An antibody Fv against a bacterial protein-tyrosine-phosphatase

A methionine at the very start of the target chain lies within the site this antibody covers, alongside a loop carrying a lysine, a histidine and a threonine. The target is a bacterial protein-tyrosine-phosphatase, and the binder is an Fv with a heavy and a light chain. All structures and outcomes here come from a prediction model rather than measurement, and real binding may differ.

Target sequence: MIQVLFVCLGNICRSPMAEGIFQALLQAQKLHTVMSCDSAGTANYHPGMAPDHRTLKVLKSRGIHTAHRARQVLHSDFQTFDFMVAMDDSNHQHLQRMFQSANNPLSQIVRMIDFISPADNPQAHREIPDPYYGDLNDFEEVFALLSPGCQALLTHIQNPR

Starting design: VH: EVQLQQSGAEIVRSGASVKLSCAASGFTITDYVMHWVKQRPEQGLEWIGWIDPATGDTAYAPKFQGKATMTADTSSNTAYLQLSRLTSEDTAVYFCNGHAPRPQPQFIRYWGQGTTLTVSS VL: DVLMTQTPLSLPVSLGDQASISCRSSQSSNSLILKKNLEWYLQKPGQSPKLLIYKVSNRASGVPDRFSGSGSGTDFTLKISRVEAEDLGVYYCFQLGPGSFTFGGGTKLEIK

Computed backbone of the complex, before any changes:
């Protein structure tokens, strides 16, 4: 199976939201038998915790449910996942450093923002904003970025250049 | 400790239907995608389709659309394959197998032992 | 419809020989799903198929390192560096595509 890991800082807000969206796209297109996804954090702040309740609320309002529990990125993930998708530049840099010390890494490290067209990013965000200190509207704005980003990533995997 | 136990051999008349079972133990089938595979005597393997017991979604190979119907009973932890309008071409061993649709450090696919179906004239 | 053409149909060997089995997909696609989702199976007489290789080149748990898989585009190869008696049987490739899963026709590995 093609395996995708979504990565943010704490693995409770952005990356579980992206995971939920991507999983729903896989199931809707009956691709979940040939692809899978997970999410993880660059930090170990919330091990074993469910996603932030605001992430869960935004996902549930679209009929998306998750049993995800927060975890940190492991060096072994670089041998497991074909794609590692960073939510922001800090996540991206952290993954690049881990890649350099990983044993026989196969992963391609990409940024979520690079899959989002200008039409779907009218505020010209340079990365996926961290909604942790915001309110539900900030989580809805993150969803509005991640939804087209996840679709474009899925399209890329099915027809890379 | 994971096991897929398939139902016993069947002898069924041409034109009838049969329902084969694949009972799981050591895992819950709603966490897995279940596949069915056909093998005629002295012939190769043919993929029939998959069922996702959690959603009821299915996909069938074109050859088996209208011939095969896959179902699952989550309360008995059992997947089923129904074959209709049986002919001698349906005489085969039928295997079930399953895998988790989630990332795992090591990919594992569990196979049942197979069920022999003989279609008599 | 995806067709997997597997060659040879029969491969007679002496124990200790190197063996090579090929599969070709009829689907010409840039899809990473098709390029990477290929499995190899061994079926011994009277047994269920046993997974040897997944994702083109990854050995399943407990599979000896004399088994290796490779692939480029639509062409995939299974190699056995030193055939042992326990390796005899029928080998199948299996491609997992969007909406279609296809076995190759099989290759019987047998003693000369």
């Amino acid at each position: 199976m093609i395996q995708v890991l979504f990565v943010c800082l704490g693995n409770i807000c952005r990356s579980p939201m992206a995971e939920g969206i991507f999983q729903a796209l896989l199931q809707a297109q009956k691709l979940h038998t040939v692809m899978s996804c997970d999410s993880a954090g660059t930090a170990n702040y919330h091990p074993g915790m469910a996603p932030d309740h605001r992430t869960l609320k935004v996902l549930k309002s679209r009929g998306i449910h998750t049993a995800h529990r927060a975890r940190q990125v492991l060096h072994s993930d670089f041998q497991t996942f074909d794609f590692m998708v960073a939510m922001d530049d800090s996540n991206h840099q952290h993954l690049q450093r881990m890649f350099q010390s990983a044993n026989n890494p196969l992963s391609q490290i990409v940024r979520m923002i690079d899959f989002i067209s200008p039409a779907d990013n009218p505020q010209a965000h340079r990365e996926i904003p961290d909604p942790y200190y915001g309110d539900l509207n900030d989580f809805e704005e993150v969803f509005a970025l991640l939804s087209p980003g996840c679709q474009a990533l899925l399209t890329h995997i099915q027809n890379p250049r | 400790e994971v096991q897929l136990q398939q139902s016993g051999a069947e002898i069924v008349r041409s034109g009838a239907s049969v329902k084969l079972s694949c009972a799981a133990s050591g895992f819950t089938i709603t966490d897995y995608v279940m596949h069915w595979v056909k093998q005629r005597p002295e012939q190769g393997l043919e993929w029939i389709g998959w069922i996702d017991p959690a959603t009821g979604d299915t996909a069938y190979a074109p050859k088996f659309q209208g011939k095969a119907t896959m179902t699952a009973d989550t309360s008995s932890n059992t997947a089923y394959l129904q074959l209709s309008r049986l002919t001698s071409e349906d005489t085969a061993v039928y295997f079930c197998n399953g895998h988790a649709p989630r990332p795992q450090p090591q990919f594992i696919r569990y196979w049942g032992q197979g069920t022999t179906l003989t279609v008599s004239s | 419809d995806v067709l997997m053409t597997q060659t040879p149909l029969s491969l007679p060997v002496s124990l200790g020989d190197q063996a090579s089995i090929s599969c070709r997909s009829s689907q010409s696609s840039n899809s990473l799903i098709l390029k990477k989702n290929l499995e190899w199976y061994l079926q011994k007489p009277g047994q269920s198929p046993k997974l040897l290789i997944y994702k083109v080149s990854n050995r399943a748990s407990g599979v000896p390192d004399r088994f290796s898989g490779s692939g480029s585009g639509t062409d995939f190869t299974l190699k056995i560096s030193r055939v042992e008696a326990e390796d005899l049987g029928v080998y199948y490739c299996f491609q997992l595509g969007p909406g279609s899963f296809t076995f190759g026709g099989g290759t019987k590995l047998e003693i000369k």

Numbering is sequential along each chain, not by an antibody scheme. At the start, heavy Trp50 rests on target Lys30, His32 and Thr33, and heavy Pro103 reaches target Ser36, Cys37 and Phe81. The light chain's CDR-L1 spans the target's first residues and the end of its last helix. Each round modifies the working design, meaning the best so far, and is compared with it.

The first round changes light Ser31 to His and light Ile33 to Glu, which is predicted to harm binding. His31 makes a backbone hydrogen bond with target Gln158, but Glu33 leaves target Val34 and Met35 for Phe83 and Ile157. Light Leu32 loses its hold on that pair, including a backbone hydrogen bond to Ile157. A carboxylate is probably a poor substitute for leucine on so nonpolar a surface, though neither change is tested alone.

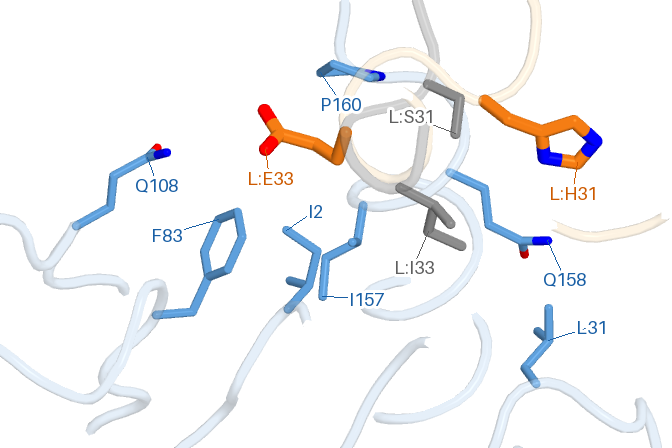
Light Ile33 to Glu and Ser31 to His near target Phe83, Ile157 and Gln158, with old side chains gray, new ones orange and target residues blue. The close-ups each come from a single predicted structure, whose polar contacts are dashed; the text follows the consensus of the predictions, so the two can differ.

Light Asn37 to Lys, in CDR-L1, greatly impairs predicted binding. Asn37 lies against target Met1 and hydrogen bonds to the backbone of Met1 and Val34. A short amide can both donate and accept such bonds, whereas lysine is longer, charged and only donates. That may be the cause, but the model cannot place this variant with confidence, so its contacts are unknown.

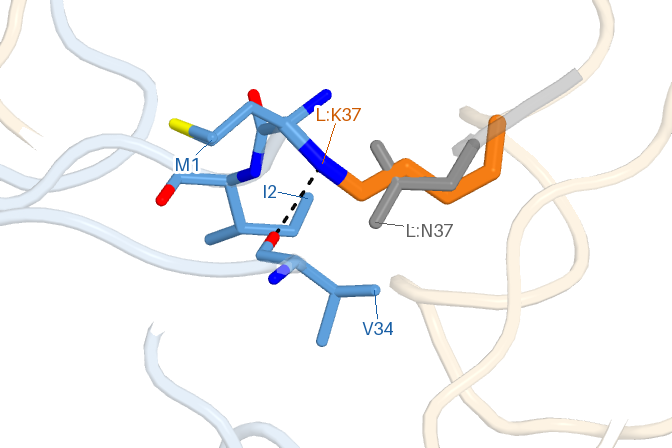
Light Asn37 to Lys, with target Met1, Ile2 and Val34.

For the variant with heavy Val33 to Thr and light Lys36 to Asn, we'd expect much weaker binding than the working design's. Heavy Thr33, in CDR-H1, still touches target Thr33, but with a hydroxyl in place of a methyl. Light Asn36 stays against target Ile2 and loses the salt bridge to Asp82. Either change could contribute, and the contacts alone do not account for so large a drop.

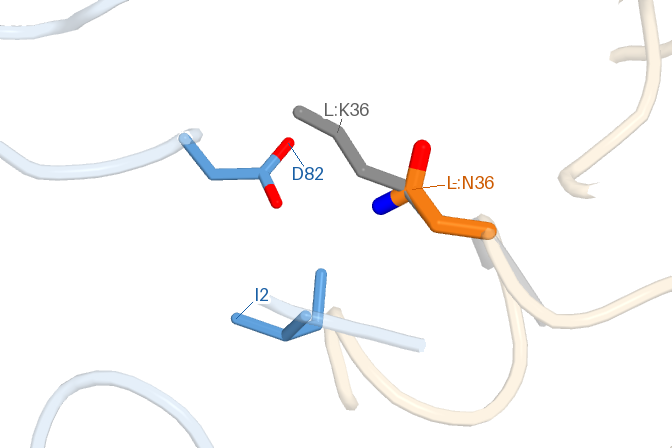
Light Lys36 to Asn, with target Ile2 and Asp82.

With light Lys36 to Gly and light Phe101 to Leu in place, predicted binding is about the same. Gly36 trades the contacts with target Ile2 and Asp82 for a backbone hydrogen bond to Met1, and Leu101 in CDR-L3 no longer reaches target Val34. The Lys36 salt bridge thus looks dispensable, and its loss is unlikely to explain the previous round by itself.

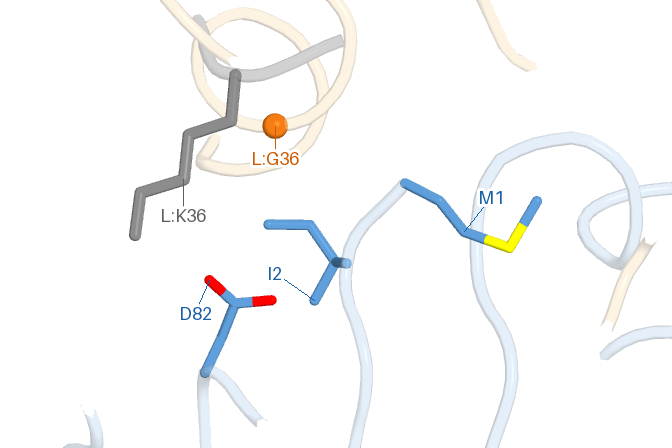
Light Lys36 to Gly, with target Met1, Ile2 and Asp82.

The sequence containing heavy Thr55 to Ile and light Asn58 to Leu is predicted to bind more tightly. In CDR-H2, Thr55 only grazes the helix residue Gln27 of the target, while the larger, nonpolar Ile55 settles against it. Nearby heavy Asp57 gains a salt bridge to target Lys30. Light position 58 makes no lasting contact before or after, so Ile55 is the likelier cause, though it is not isolated. Both changes enter the working design.

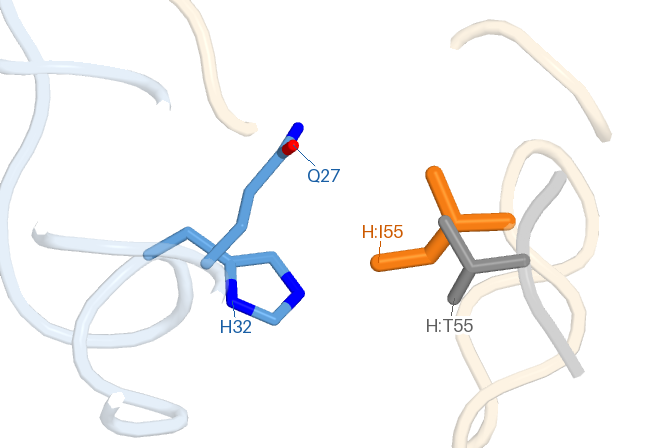
Heavy Thr55 to Ile, with target Gln27 and His32.

Heavy Asp52 to Asn, also in CDR-H2, is inconsequential for predicted binding. The amide keeps the hydrogen bond to target His32 and adds some packing against it. The histidine seems content with a hydrogen-bonding partner, charged or not. The working design keeps Asp52.

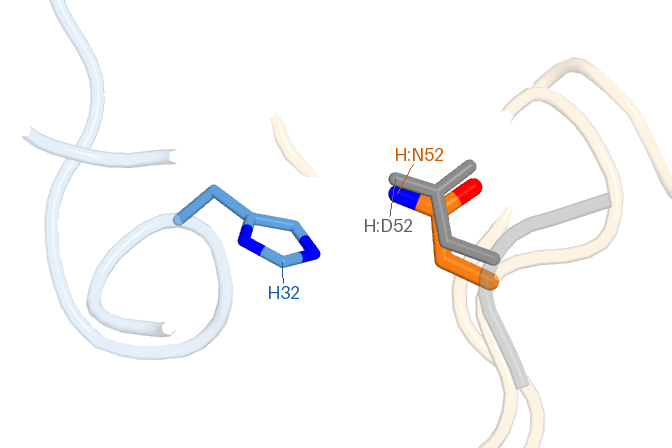
Heavy Asp52 to Asn, with target His32.

Heavy Arg102 to Ser with light Leu32 to Val impairs modelled binding. Ser102, in CDR-H3, loses the arginine's faint contact with target Ser36. The shorter Val32 keeps target Phe83 and Ile157, including the backbone bond, but exchanges Pro160 for Ile2. Elsewhere, a few new contacts appear, while heavy Pro103 leaves target Ser36 and Cys37 and the heavy Asp57 salt bridge breaks. The loss may reflect this wider shift more than either side chain.

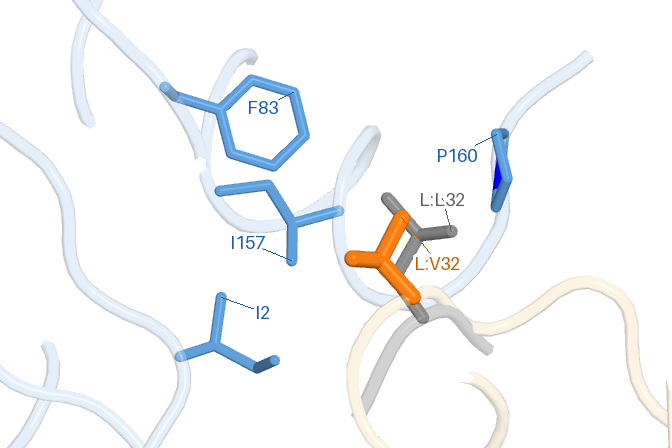
Light Leu32 to Val, with target Ile2, Phe83, Ile157 and Pro160.

For heavy Ile55 to Met, heavy Arg102 to Ile and light Leu58 to Thr together, we'd expect weaker binding. Met55 only brushes target Gln27, and heavy Asp57 again loses target Lys30. Heavy Ile102 stays at the fringe near target Met1 and Ser36, and light Thr58 stays clear. Flexible methionine may seat CDR-H2 less well than branched isoleucine, although the other changes could share the cost.

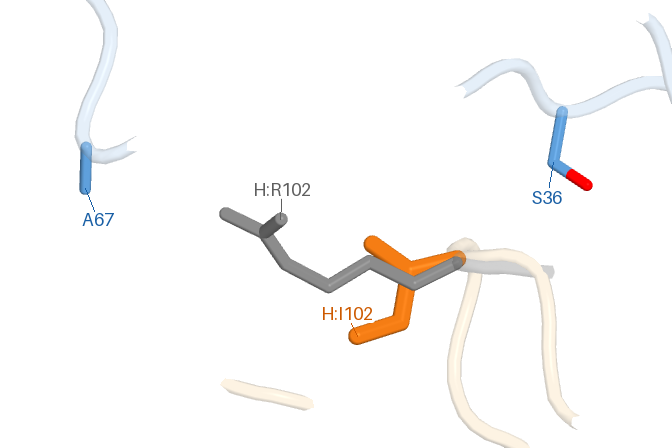
Heavy Arg102 to Ile, with target Ser36 and Ala67.

With light Ser31 to Asn in place, predicted binding is stronger, and the change is carried forward. Both residues lie against target Gln158, so the local contacts offer little explanation. The gains appear across the interface, where heavy Ile55 meets target His32 and heavy His99 rests on target Thr33, perhaps because the whole Fv sits a little differently.

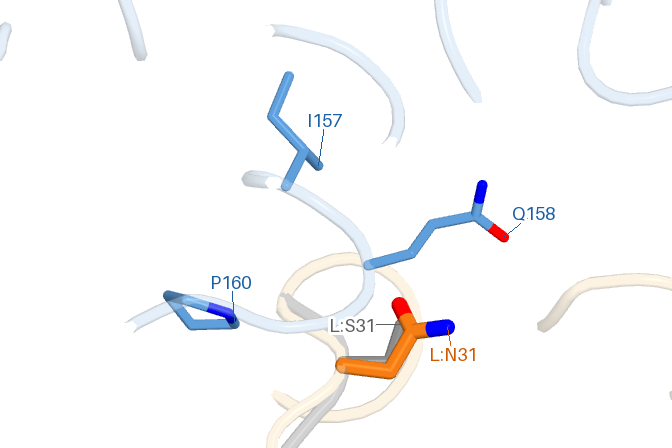
Light Ser31 to Asn, with target Ile157, Gln158 and Pro160.

The sequence containing heavy Ile55 to Thr, heavy Arg102 to Ser and light Lys55 to Arg is predicted to bind far more loosely. Light Arg55, in CDR-L2, keeps the salt bridge to target Asp82 and adds hydrogen bonds to the backbone of Met1 and Thr80. Heavy Ser102 remains peripheral. Heavy Thr55, however, lets go of target Gln27 and His32, and the heavy Asp57 salt bridge disappears. This fits a need for isoleucine at heavy 55, without clearing the other two changes.

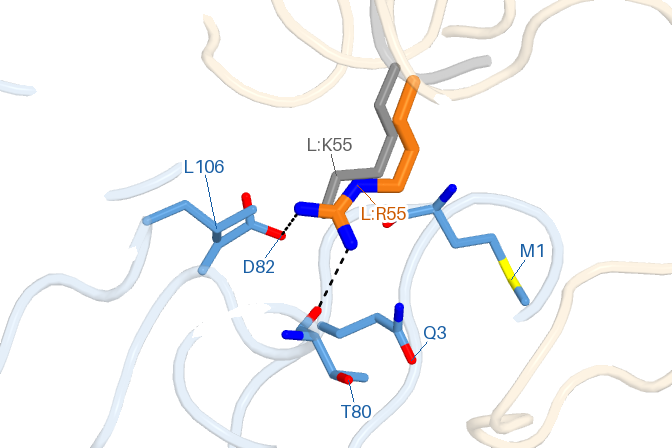
Light Lys55 to Arg, with target Met1, Gln3, Thr80 and Asp82.

Heavy His99 to Ser with light Leu32 to Lys is predicted to be harmful. Ser99, in CDR-H3, no longer reaches target Thr33. Lys32 loses target Phe83 and Ile157, backbone bond included, and only skims Pro160. A charged tip plausibly fits that nonpolar patch badly, but each change removes contacts and their effects cannot be separated.

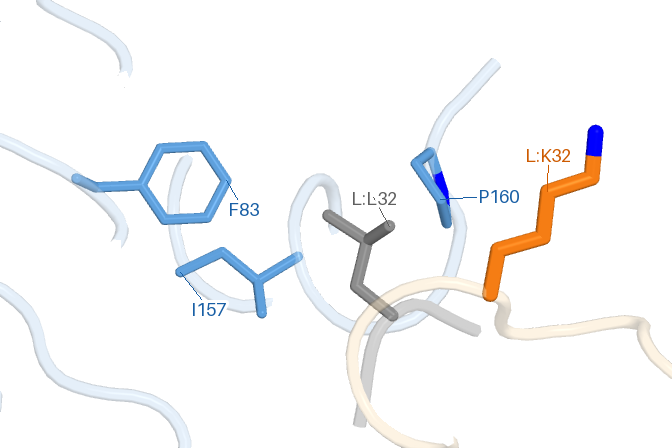
Light Leu32 to Lys, with target Phe83, Ile157 and Pro160.

Light Leu32 to Met doesn't move predicted binding. Methionine keeps the packing on target Phe83 and Ile157 and the backbone bond, while the contact with Pro160 lapses, as does that of heavy His99 with target Thr33. The patch apparently accepts another nonpolar side chain of similar size. Leu32 stays in the working design.

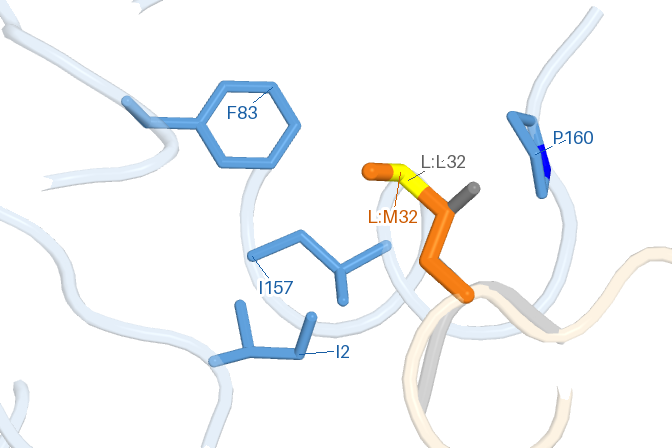
Light Leu32 to Met, with target Ile2, Phe83, Ile157 and Pro160.

For heavy Arg102 to Gln, light Leu32 to Asp and light Leu96 to Ile together, we'd expect much weaker binding. Heavy Gln102 stays marginal, and light Ile96 in CDR-L3 packs more closely on target Val34. Light Asp32 abandons the nonpolar patch and just brushes target Gln158, while light Lys36 loses its salt bridge. The cost of burying a short, charged side chain makes Asp32 the main suspect, in line with the lysine variant.

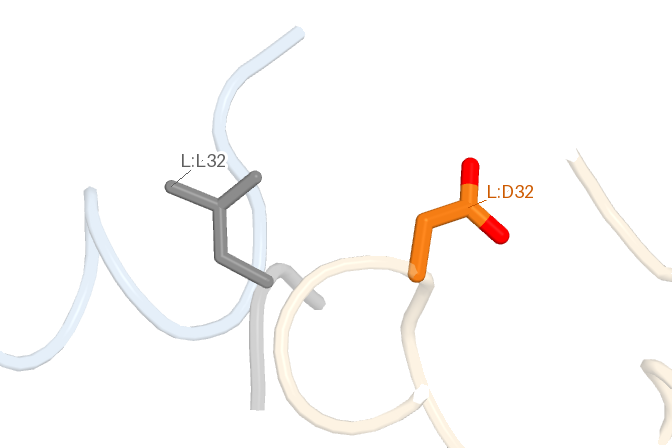
Light Leu32 to Asp, with the old binder laid onto the new pose and no target residue close enough to draw.

With heavy Asp52 to Thr and light Lys36 to Tyr in place, predicted binding is about level with the working design's. Thr52 hydrogen bonds to target His32 and packs against it, as asparagine does. Tyr36 keeps target Ile2 without the bridge to Asp82. Again, neither position appears to need its charge.

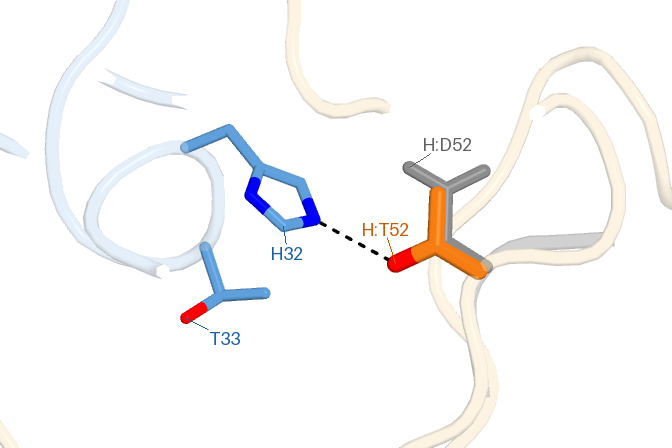
Heavy Asp52 to Thr, with target His32 and Thr33.

The sequence containing heavy Ala100 to Ser and light Asn31 to Ser is predicted to bind about as tightly as the working design. Heavy Ser100 grazes target Met1 just as alanine does, and light Ser31 still meets target Gln158, though heavy His99 slips off target Thr33. Undoing the earlier light 31 change has no clear cost here, so either Ser100 compensates or asparagine's advantage is not robust. The working design keeps Ala100 and Asn31.

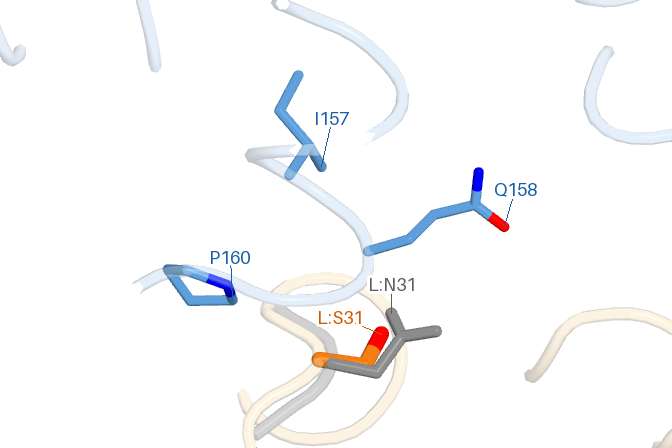
Light Asn31 to Ser, with target Ile157, Gln158 and Pro160.

Changing heavy Val33 to Ile, heavy His99 to Tyr and heavy Pro101 to Ser is predicted to be beneficial. Ile33 keeps the contact with target Thr33, and Ser101, like the proline, barely meets the target. Tyr99 goes beyond histidine's packing on target Thr33, lying against Met1 and hydrogen bonding to the Thr33 backbone. A longer aromatic side chain with a hydroxyl seems well suited to doing both, but the credit belongs to the set, and all three changes are kept.

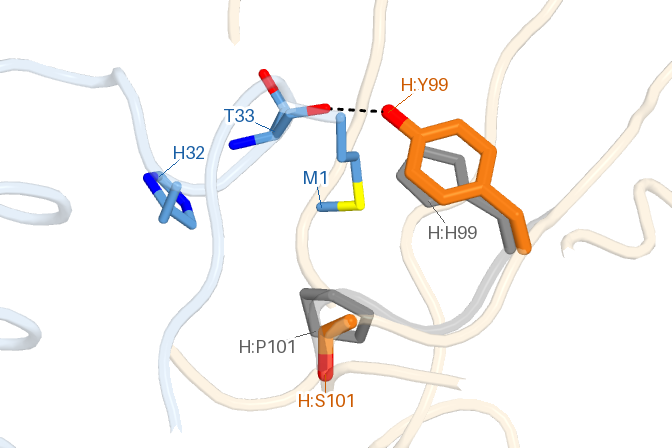
Heavy His99 to Tyr and Pro101 to Ser, with target Met1, His32 and Thr33.

This variant is the best overall, with a confidently modelled interface and far better predicted binding than the start. It carries heavy Ile33, Ile55, Tyr99 and Ser101, and light Asn31 and Leu58.

Final design: VH: EVQLQQSGAEIVRSGASVKLSCAASGFTITDYIMHWVKQRPEQGLEWIGWIDPAIGDTAYAPKFQGKATMTADTSSNTAYLQLSRLTSEDTAVYFCNGYASRPQPQFIRYWGQGTTLTVSS VL: DVLMTQTPLSLPVSLGDQASISCRSSQSSNNLILKKNLEWYLQKPGQSPKLLIYKVSLRASGVPDRFSGSGSGTDFTLKISRVEAEDLGVYYCFQLGPGSFTFGGGTKLEIK

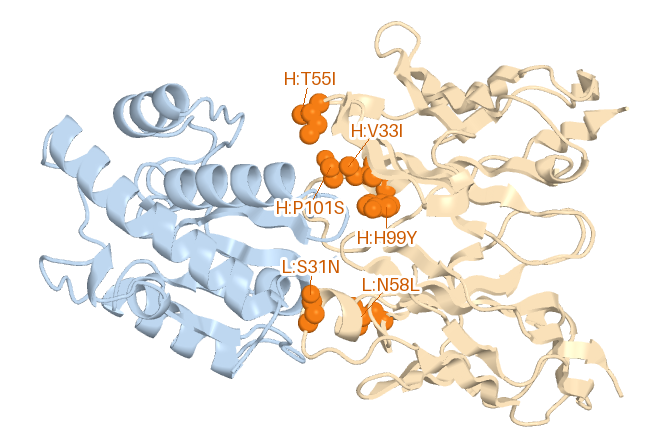
The final complex, with the target pale blue, the binder pale orange and side chains that differ from the start as orange spheres.

On the light chain, the predictions favor leucine or methionine at position 32 for target Phe83 and Ile157, a nonpolar residue at 33 for target Val34 and Met35, and asparagine at 37 for the backbone of target Met1 and Val34. They argue against charge at light 32 or 33 and lysine at 37. Light 36 tolerates glycine or tyrosine in the combinations tried, and the preference for asparagine at light 31 is tentative.

On the heavy chain, they favor covering the target loop from Lys30 to Thr33. That means Trp50, which is never varied, a hydrogen-bonding residue at 52, and Ile55 against target Gln27 and His32, with Asp57 paired to target Lys30. Valine or isoleucine at heavy 33 and tyrosine at 99 suit target Thr33, with the tyrosine also reaching Met1. Threonine at heavy 33 and serine at 99 are best avoided, though neither is tested alone. Every variant lacking heavy Arg102 also fares worse, always alongside other changes, so keeping it is the cautious choice despite its slight contact.